Mutations in an antibody Fv against a bacterial acylphosphatase

The starting design is an antibody Fv whose heavy chain (HC) sits against helices of a bacterial acylphosphatase, while its light chain (LC) covers a neighboring loop and strand. No binder here has been made or assayed; all structures and binding effects are computed.

Target: MTHRQIQTHVLVTGRVQGVSYRAATRKMALQLNLRGWVRNLPDGRVEAVFAGVEPSVHAMVAWCQRGPLHAAVSDVATARQPIEAFSGFDIRPTPPAPQDPPDAATE

Starting design: VH: QVQLQQWGAGLLKPSETLSLTCAVYGGSLIGYFFSWIRQPPGKGLEWIGEIFYTGVADYNPSLKSRVTMSVDTSKNQFSLKVSSVTAADTAVYFCARDPAGSQFPDVWGKGTTVTVSS VL: QSVLTQPPSASGTPGQRVSISCSGSSSNIGRLNVWWYQQLPGTAPKLLIFDNDKRPSGVPDRFSGSKSGTSASLAISGLRSEDEADYYCAAVDESLDEKVFGTGTKVTVL

Predicted structure:
């Protein structure tokens, strides 16, 4: 009955920022008893990590294919990860855009 | 081919609860959104709401206080209830399935005529 | 009350091209995709066009969709008697937070 715990990393491409995608993701994840996080990326994608029982993670990934009412998803890329401990499901800040390393001449 | 069959009581008195059921044949509920849409006589289509196969629903804001949808995965069915009906709820009611990743249906039931008498 | 407005009717003779407009706003067609449905008398709607201009398998290529700005259009080329039906556009509206269907257009083949 109870499936093993798994963790899946997800990248969502499309019209997915500015459409309440992160809020809707958190709402669905909590209703599925999932842990992890969701955030916007500087390149316009949405990134998430979902951890929980395998059928619930699969349901969450299926939901991501459409997202909230205002979204237009073109791709959902997934990758299995080693399971981590999360205390809940958080919306995280957008990370900085990738940048070149600072000049080696900095003192 | 996926097909939808729907049924429920077609004649109601004001204040009663409308209850309709839709069964999915030739496919599974798993991974899909399902909708109810209605059409009053001689008028256009109105979206009532949708439900994901897990049981999580979103409703038309103008109807939300009176509408409940549910899923029974063991029977491959989903259902609609509309409470406190009036003559304004007289319509043909359609169940429908969205394709994966889509906001609008590609498969529809044949419709159930519901009349709310006085 | 629909925010997607269509002409109530359109007509043509067999072989003609008929176009049906769907006028929306920046809260729907201006930002989101459009679907089109055909409803033959006494039947459920049938999907004709999804994602603005794509046809499902089995829909003839004489049906075509387009959008520009806040409006969309369905064109029926080579009109046939079996095309006599009601036609509805559909889109999500961000302001209303709902899925909406257009007011509908009855196509008559003369």
């Amino acid at each position: 009955m109870t499936h093993r715990q798994i963790q899946t990393h997800v990248l969502v491409t499309g019209r997915v920022q500015g459409v309440s995608y992160r809020a809707a993701t958190r709402k669905m994840a909590l209703q599925l008893n999932l842990r992890g996080w969701v955030r916007n990326l500087p390149d316009g994608r949405v990134e998430a990590v979902f951890a929980g029982v395998e059928p619930s993670v699969h349901a969450m990934v299926a939901w991501c294919q459409r997202g909230p009412l205002h979204a237009a998803v073109s791709d959902v890329a997934t990758a299995r990860q080693p399971i981590e401990a999360f205390s809940g499901f958080d919306i995280r800040p957008t990370p900085p855009a990738p940048q070149d390393p600072p000049d080696a001449a900095t003192e | 081919q996926v097909q939808l069959q729907q049924w429920g009581a077609g004649l109601l008195k004001p204040s009663e609860t409308l209850s309709l059921t839709c069964a999915v044949y030739g496919g599974s509920l798993i991974g899909y959104f399902f909708s109810w849409i209605r059409q009053p006589p001689g008028k256009g289509l109105e979206w009532i709401g949708e439900i994901f196969y897990t049981g999580v629903a979103d409703y038309n804001p103008s109807l939300k206080s009176r509408v409940t949808m549910s899923v029974d995965t063991s029977k491959n069915q989903f259902s609609l209830k509309v409470s406190s009906v009036t003559a304004a709820d007289t319509a043909v009611y359609f169940c429908a399935r969205d394709p994966a990743g889509s906001q609008f249906p590609d498969v529809w039931g044949k419709g159930t005529t519901v009349t709310v008498s006085s | 009350q629909s925010v997607l407005t269509q002409p109530p009717s359109a007509s043509g003779t067999p072989g003609q091209r008929v176009s049906i407009s769907c006028s929306g706003s920046s809260s729907n067609i201006g930002r989101l995709n459009v679907w089109w449905y055909q409803q033959l008398p006494g039947t459920a709607p049938k999907l004709l066009i999804f994602d603005n201009d794509k046809r499902p398998s089995g829909v003839p290529d004489r049906f075509s969709g387009s959008k520009s700005g806040t409006s969309a259009s369905l064109a029926i080329s080579g009109l046939r008697s079996e095309d006599e039906a009601d036609y509805y556009c559909a889109a999500v509206d961000e302001s209303l937070d709902e899925k909406v269907f257009g007011t509908g257009t009855k196509v008559t083949v003369l």

Numbering runs sequentially along each chain. Binder residues carry HC or LC, and unprefixed residues belong to the target.

The target's R66 forms salt bridges with HC E50 and HC D98, and HC F33 lies against both R66 and W63. In CDR-H2, HC F52 meets A62 and W63, HC Y53 meets A59, HC T54 meets L32, and HC V56 meets M28 and Q31. The LC contacts R15, L69 and H70. Each mutant is built on, and compared with, the current lead, which at first is the starting design.

1. Is HC Q103->P likely to strengthen binding? Yes, it is predicted to, and this mutant becomes the current lead. The CDR-H3 glutamine rests against R66 and L69, hydrogen bonding to R66 and to the backbone of P68 and L69. Proline only grazes R66 and L69, so the contacts do not explain the gain. Its ring may steady a useful loop shape.

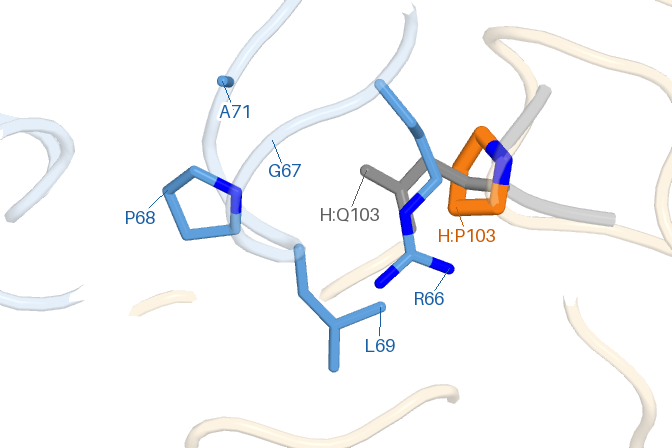
HC Q103->P near R66, P68 and L69, with the old side chain gray, the new one orange and target residues blue. Each close-up shows one of several predicted models, with close polar atoms joined by dashes; a bond that most other predictions lack is treated as absent in the text.

2. Does HC D98->T + LC E94->D enhance predicted binding? No, it reduces it greatly. In the current lead, HC D98 pairs with R66, and LC E94 in CDR-L3 lies against H70. The mutant cannot be placed reliably on the target. Removing a charge partner of R66 is a plausible cause, but the shorter LC side chain could also contribute.

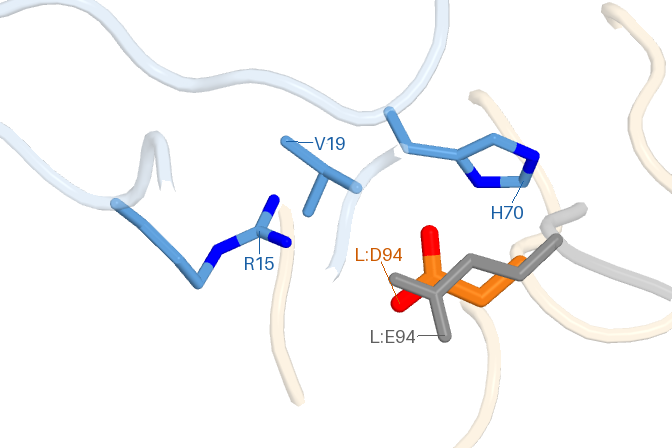
LC E94->D with target residues R15, V19 and H70.

3. Would you expect HC F52->E to make the binder stick better? No, predicted binding is far worse. The phenylalanine covers M28, A62 and W63 in the current lead, whereas the mutant has no dependable bound model. Glutamate probably suits this nonpolar patch poorly, since burying a charge without a partner is costly.

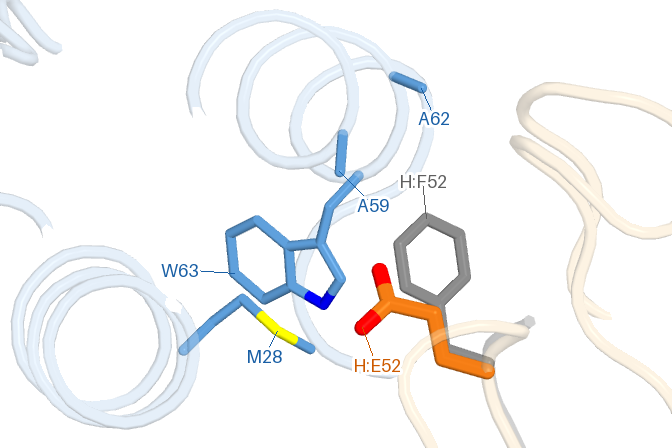
HC F52->E laid onto the earlier design's pose, beside M28, A59, A62 and W63.

4. True or false: HC I30->E + LC E94->L strengthens predicted binding? False; it is essentially unchanged, and neither mutation is kept. HC position 30, in CDR-H1, makes no lasting target contact with either side chain. Leucine at LC position 94 rests on H70 as glutamate does, suggesting that this contact does not need a charge.

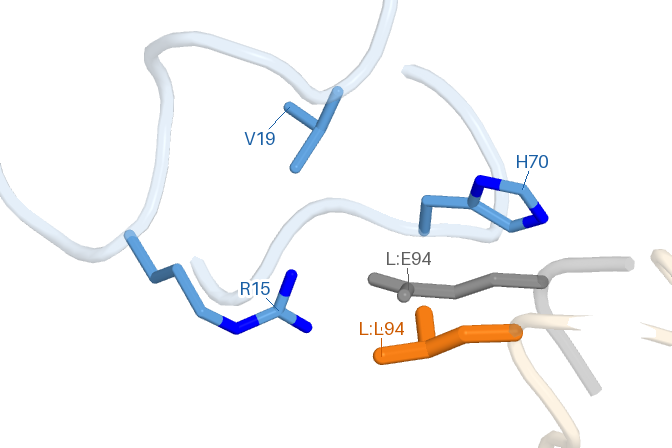
LC E94->L with target residues R15, V19 and H70.

5. Would HC Y53->F + HC V56->I be a gain or a loss for binding? A predicted loss. The ring at HC position 53 still meets A59 without its hydroxyl, and isoleucine keeps valine's contacts with M28 and Q31. Nearby, however, HC F52 loses touch with A62. CDR-H2 may sit less snugly, although this pair alone cannot show which mutation is responsible.

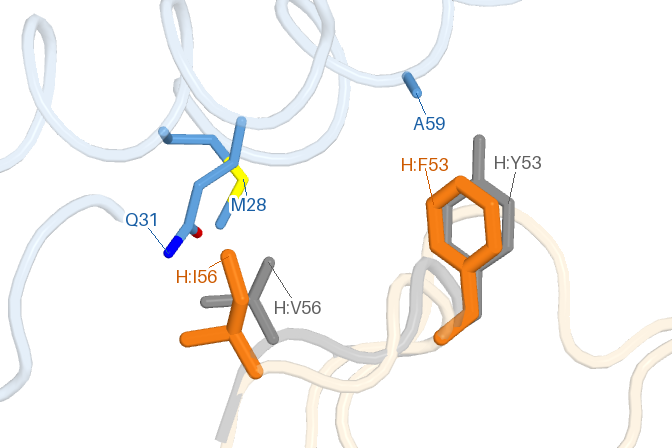
HC Y53->F + HC V56->I with target residues M28, Q31 and A59.

6. Is LC R31->Q likely to strengthen binding? No, it is predicted to be about neutral, so the arginine stays. This CDR-L1 residue holds a positive charge close to the target's R15, and glutamine replaces that pairing with a hydrogen bond. The exchange looks attractive, but perhaps water already screens the repulsion and competes for the new bond.

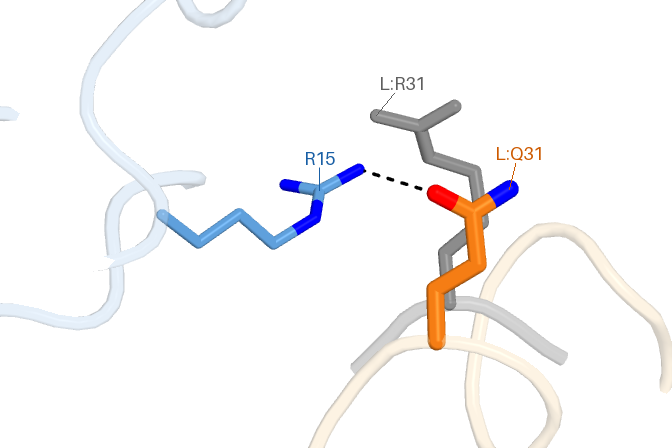
LC R31->Q beside the target's R15.

7. Does LC K99->D enhance predicted binding? No, it reduces it sharply. The CDR-L3 lysine lies against L69 and near the like-charged R66. Aspartate might seem a better neighbor for an arginine, yet no trustworthy complex emerges. Lysine's long carbon chain may matter for covering L69, or another acid may be unwelcome where HC E50 and HC D98 already gather around R66.

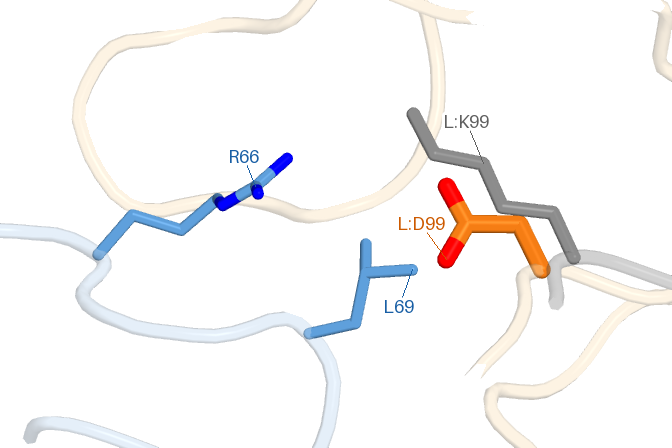
LC K99->D laid onto the earlier design's pose, beside R66 and L69.

8. In your view, does LC V92->I make the binder stick better? No, it makes modelled binding worse. In the current lead this CDR-L3 valine touches both L69 and H70, while isoleucine retains only L69. The extra carbon appears to spoil the fit against the target loop, even though the side chain remains nonpolar and branched.

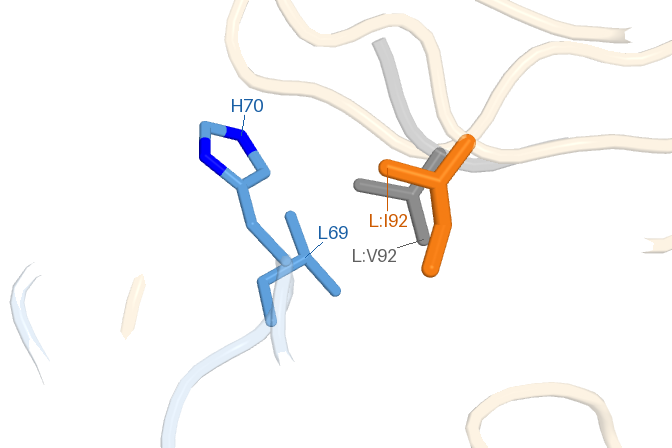
LC V92->I with target residues L69 and H70.

9. True or false: HC S102->A strengthens predicted binding? False; it stays about the same, and the current lead stands. Serine and alanine at this CDR-H3 position both merely brush R66, so the hydroxyl seems to contribute little.

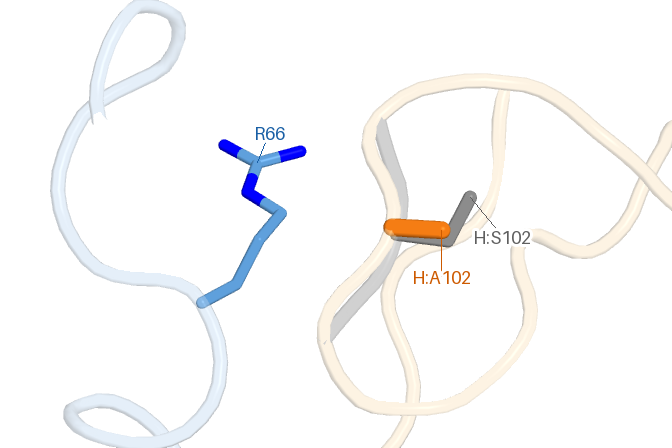
HC S102->A beside the target's R66.

10. Would HC Y53->F + HC P103->G be a gain or a loss? A large loss in predicted binding. Beforehand, the tyrosine rests on A59 and the proline skims R66 and L69; afterward, the binder's placement is uncertain. Flexible glycine may loosen a loop that proline holds steady, but its effect cannot be separated from removal of the tyrosine hydroxyl.

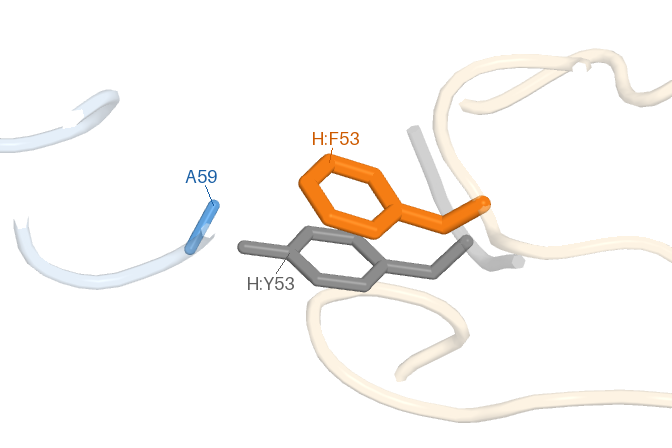
HC Y53->F beside the target's A59.

11. Is HC F33->D + HC F52->M likely to strengthen binding? No, it is predicted to weaken it severely. HC F33 in CDR-H1 covers W63 and R66, and HC F52 covers M28, A62 and W63. With both rings gone, the bound arrangement is unresolved. Lost aromatic packing around W63 is a reasonable explanation, though each mutation's share is unknown.

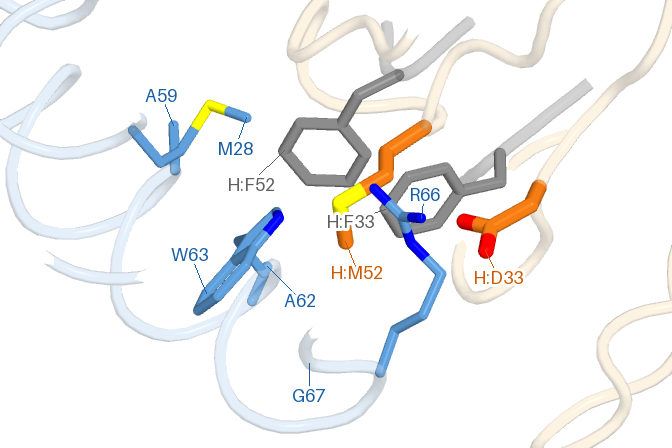
HC F33->D + HC F52->M with target residues including M28, A62, W63 and R66.

12. Does HC F34->W + HC Y53->F enhance predicted binding? No, it reduces it. Neither ring at HC position 34 in CDR-H1 makes steady target contact, and HC position 53 still meets A59, so the contacts offer no clear cause. Tryptophan might disturb the antibody's own packing. Mutants 5, 10 and 12 all carry HC Y53->F and all fare worse, which casts suspicion on it without isolating it.

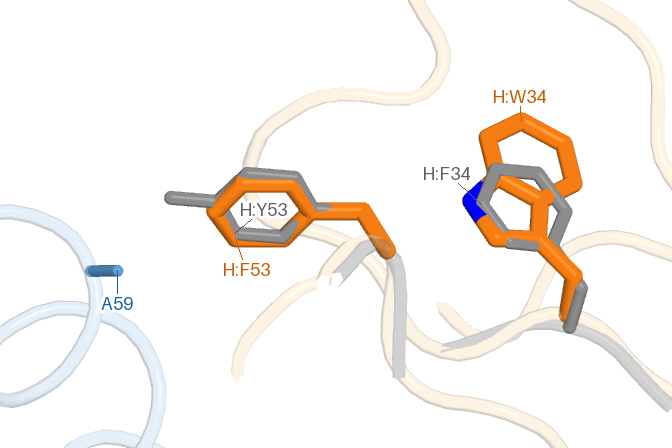
HC F34->W + HC Y53->F with the target's A59.

13. Would you expect HC E50->L to help the binder stick? No, computed binding is much worse. The CDR-H2 glutamate forms a salt bridge with R66, which leucine hardly reaches. HC S102 gains a backbone hydrogen bond with R66, but this apparently cannot replace the charge pair.

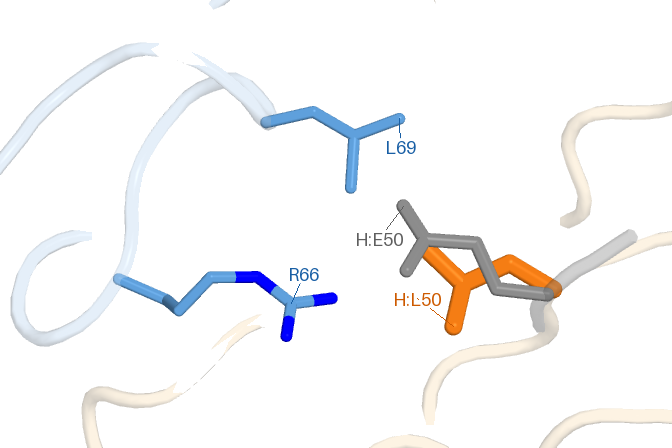
HC E50->L with target residues R66 and L69.

14. True or false: HC T54->V + HC V56->I strengthens predicted binding? True, it improves, and both mutations join HC P103 in the current lead. The partners stay the same: L32 for HC position 54, and M28 and Q31 for HC position 56. Valine swaps threonine's hydroxyl for a methyl and isoleucine adds a carbon, which probably suits this largely nonpolar helix surface. HC V56->I also appears in the unfavorable mutant 5, and neither mutation is tried alone, so the credit belongs to the pair.

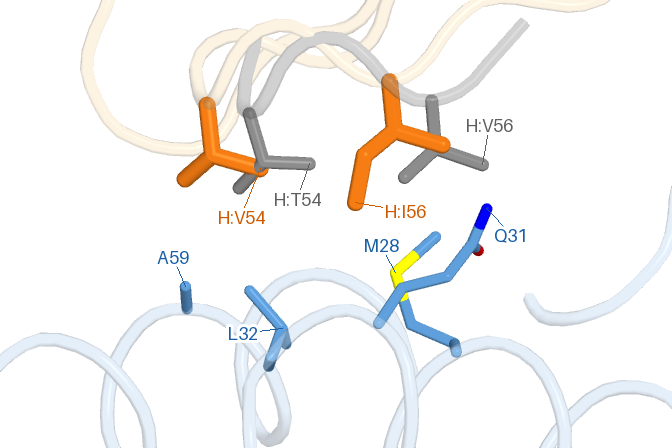
HC T54->V + HC V56->I with target residues M28, Q31, L32 and A59.

15. Would HC F33->I be a gain or a loss for binding? A large predicted loss. Phenylalanine spans W63 and R66, whereas isoleucine reaches only R66. HC F52 picks up a contact with M28, seemingly without making up the difference. This single mutation suggests that the site needs a broad, flat ring and that nonpolar character alone is insufficient.

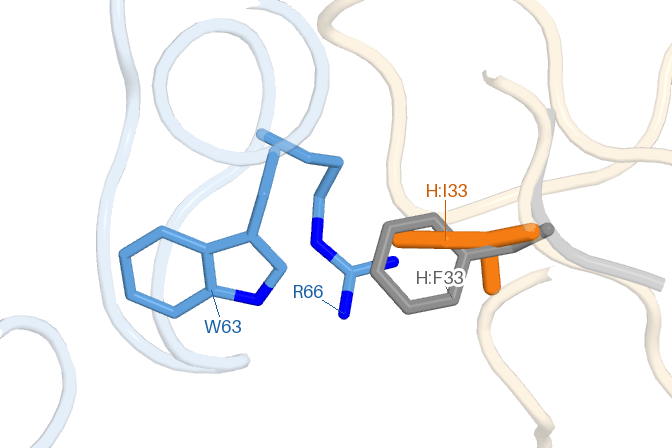
HC F33->I with target residues W63 and R66.

16. Is HC Y53->I likely to strengthen binding? No, it is expected to weaken it greatly. Tyrosine rests on A59, but isoleucine finds no steady partner. Elsewhere, HC F52 trades A62 for M28, HC V54 gains a backbone hydrogen bond with Q31, HC I56 reaches K27, and LC L32 leaves H70. The binder seems to shift, suggesting that the tyrosine helps set its position.

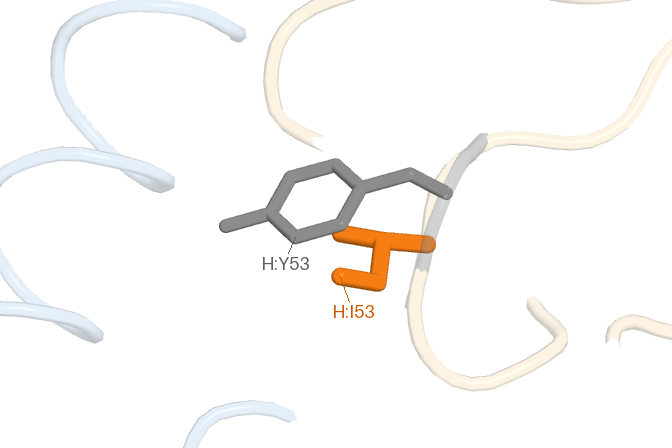
HC Y53->I with the old binder laid onto the new pose and no target residue near enough to draw.

The best design overall is mutant 14, carrying HC T54->V + HC V56->I + HC Q103->P. It is predicted to bind far better than the starting design, and its interface is modelled with confidence.

Final design: VH: QVQLQQWGAGLLKPSETLSLTCAVYGGSLIGYFFSWIRQPPGKGLEWIGEIFYVGIADYNPSLKSRVTMSVDTSKNQFSLKVSSVTAADTAVYFCARDPAGSPFPDVWGKGTTVTVSS VL: QSVLTQPPSASGTPGQRVSISCSGSSSNIGRLNVWWYQQLPGTAPKLLIFDNDKRPSGVPDRFSGSKSGTSASLAISGLRSEDEADYYCAAVDESLDEKVFGTGTKVTVL

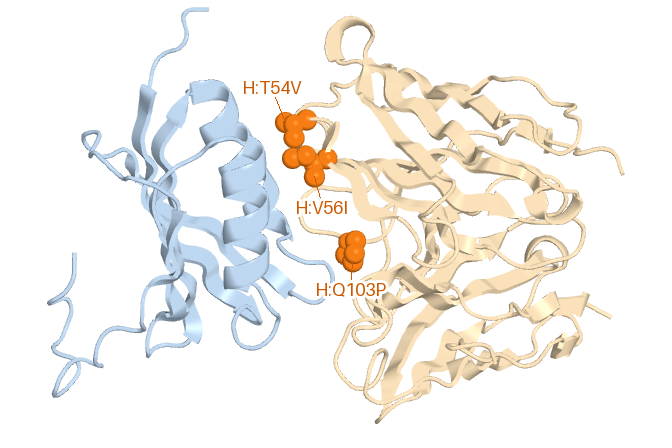
The whole final complex, with the target pale blue, the binder pale orange and side chains that differ from the start as orange spheres.

Against this target, the predictions favor acidic partners for R66 and aromatic rings around W63. HC E50 and HC D98 supply the salt bridges, with the more direct evidence for HC E50. HC F33 and HC F52 cover W63, and tyrosine is the preferred residue against A59 at HC position 53. Beside them, the branched nonpolar pair HC V54 and HC I56 suits M28, Q31 and L32. Proline is favored at HC position 103, possibly for loop shape.

On the LC side, the predictions favor compact LC V92 and long LC K99 against L69. The mutations tried at LC R31, LC E94, HC I30 and HC S102 bring no predicted benefit. The models argue against removing R66's acidic partners, replacing the contacting rings with charged or aliphatic side chains, enlarging LC V92, or turning LC K99 into aspartate merely because an arginine is near. Less certainly, they also disfavor dropping the HC Y53 hydroxyl or placing glycine at HC position 103.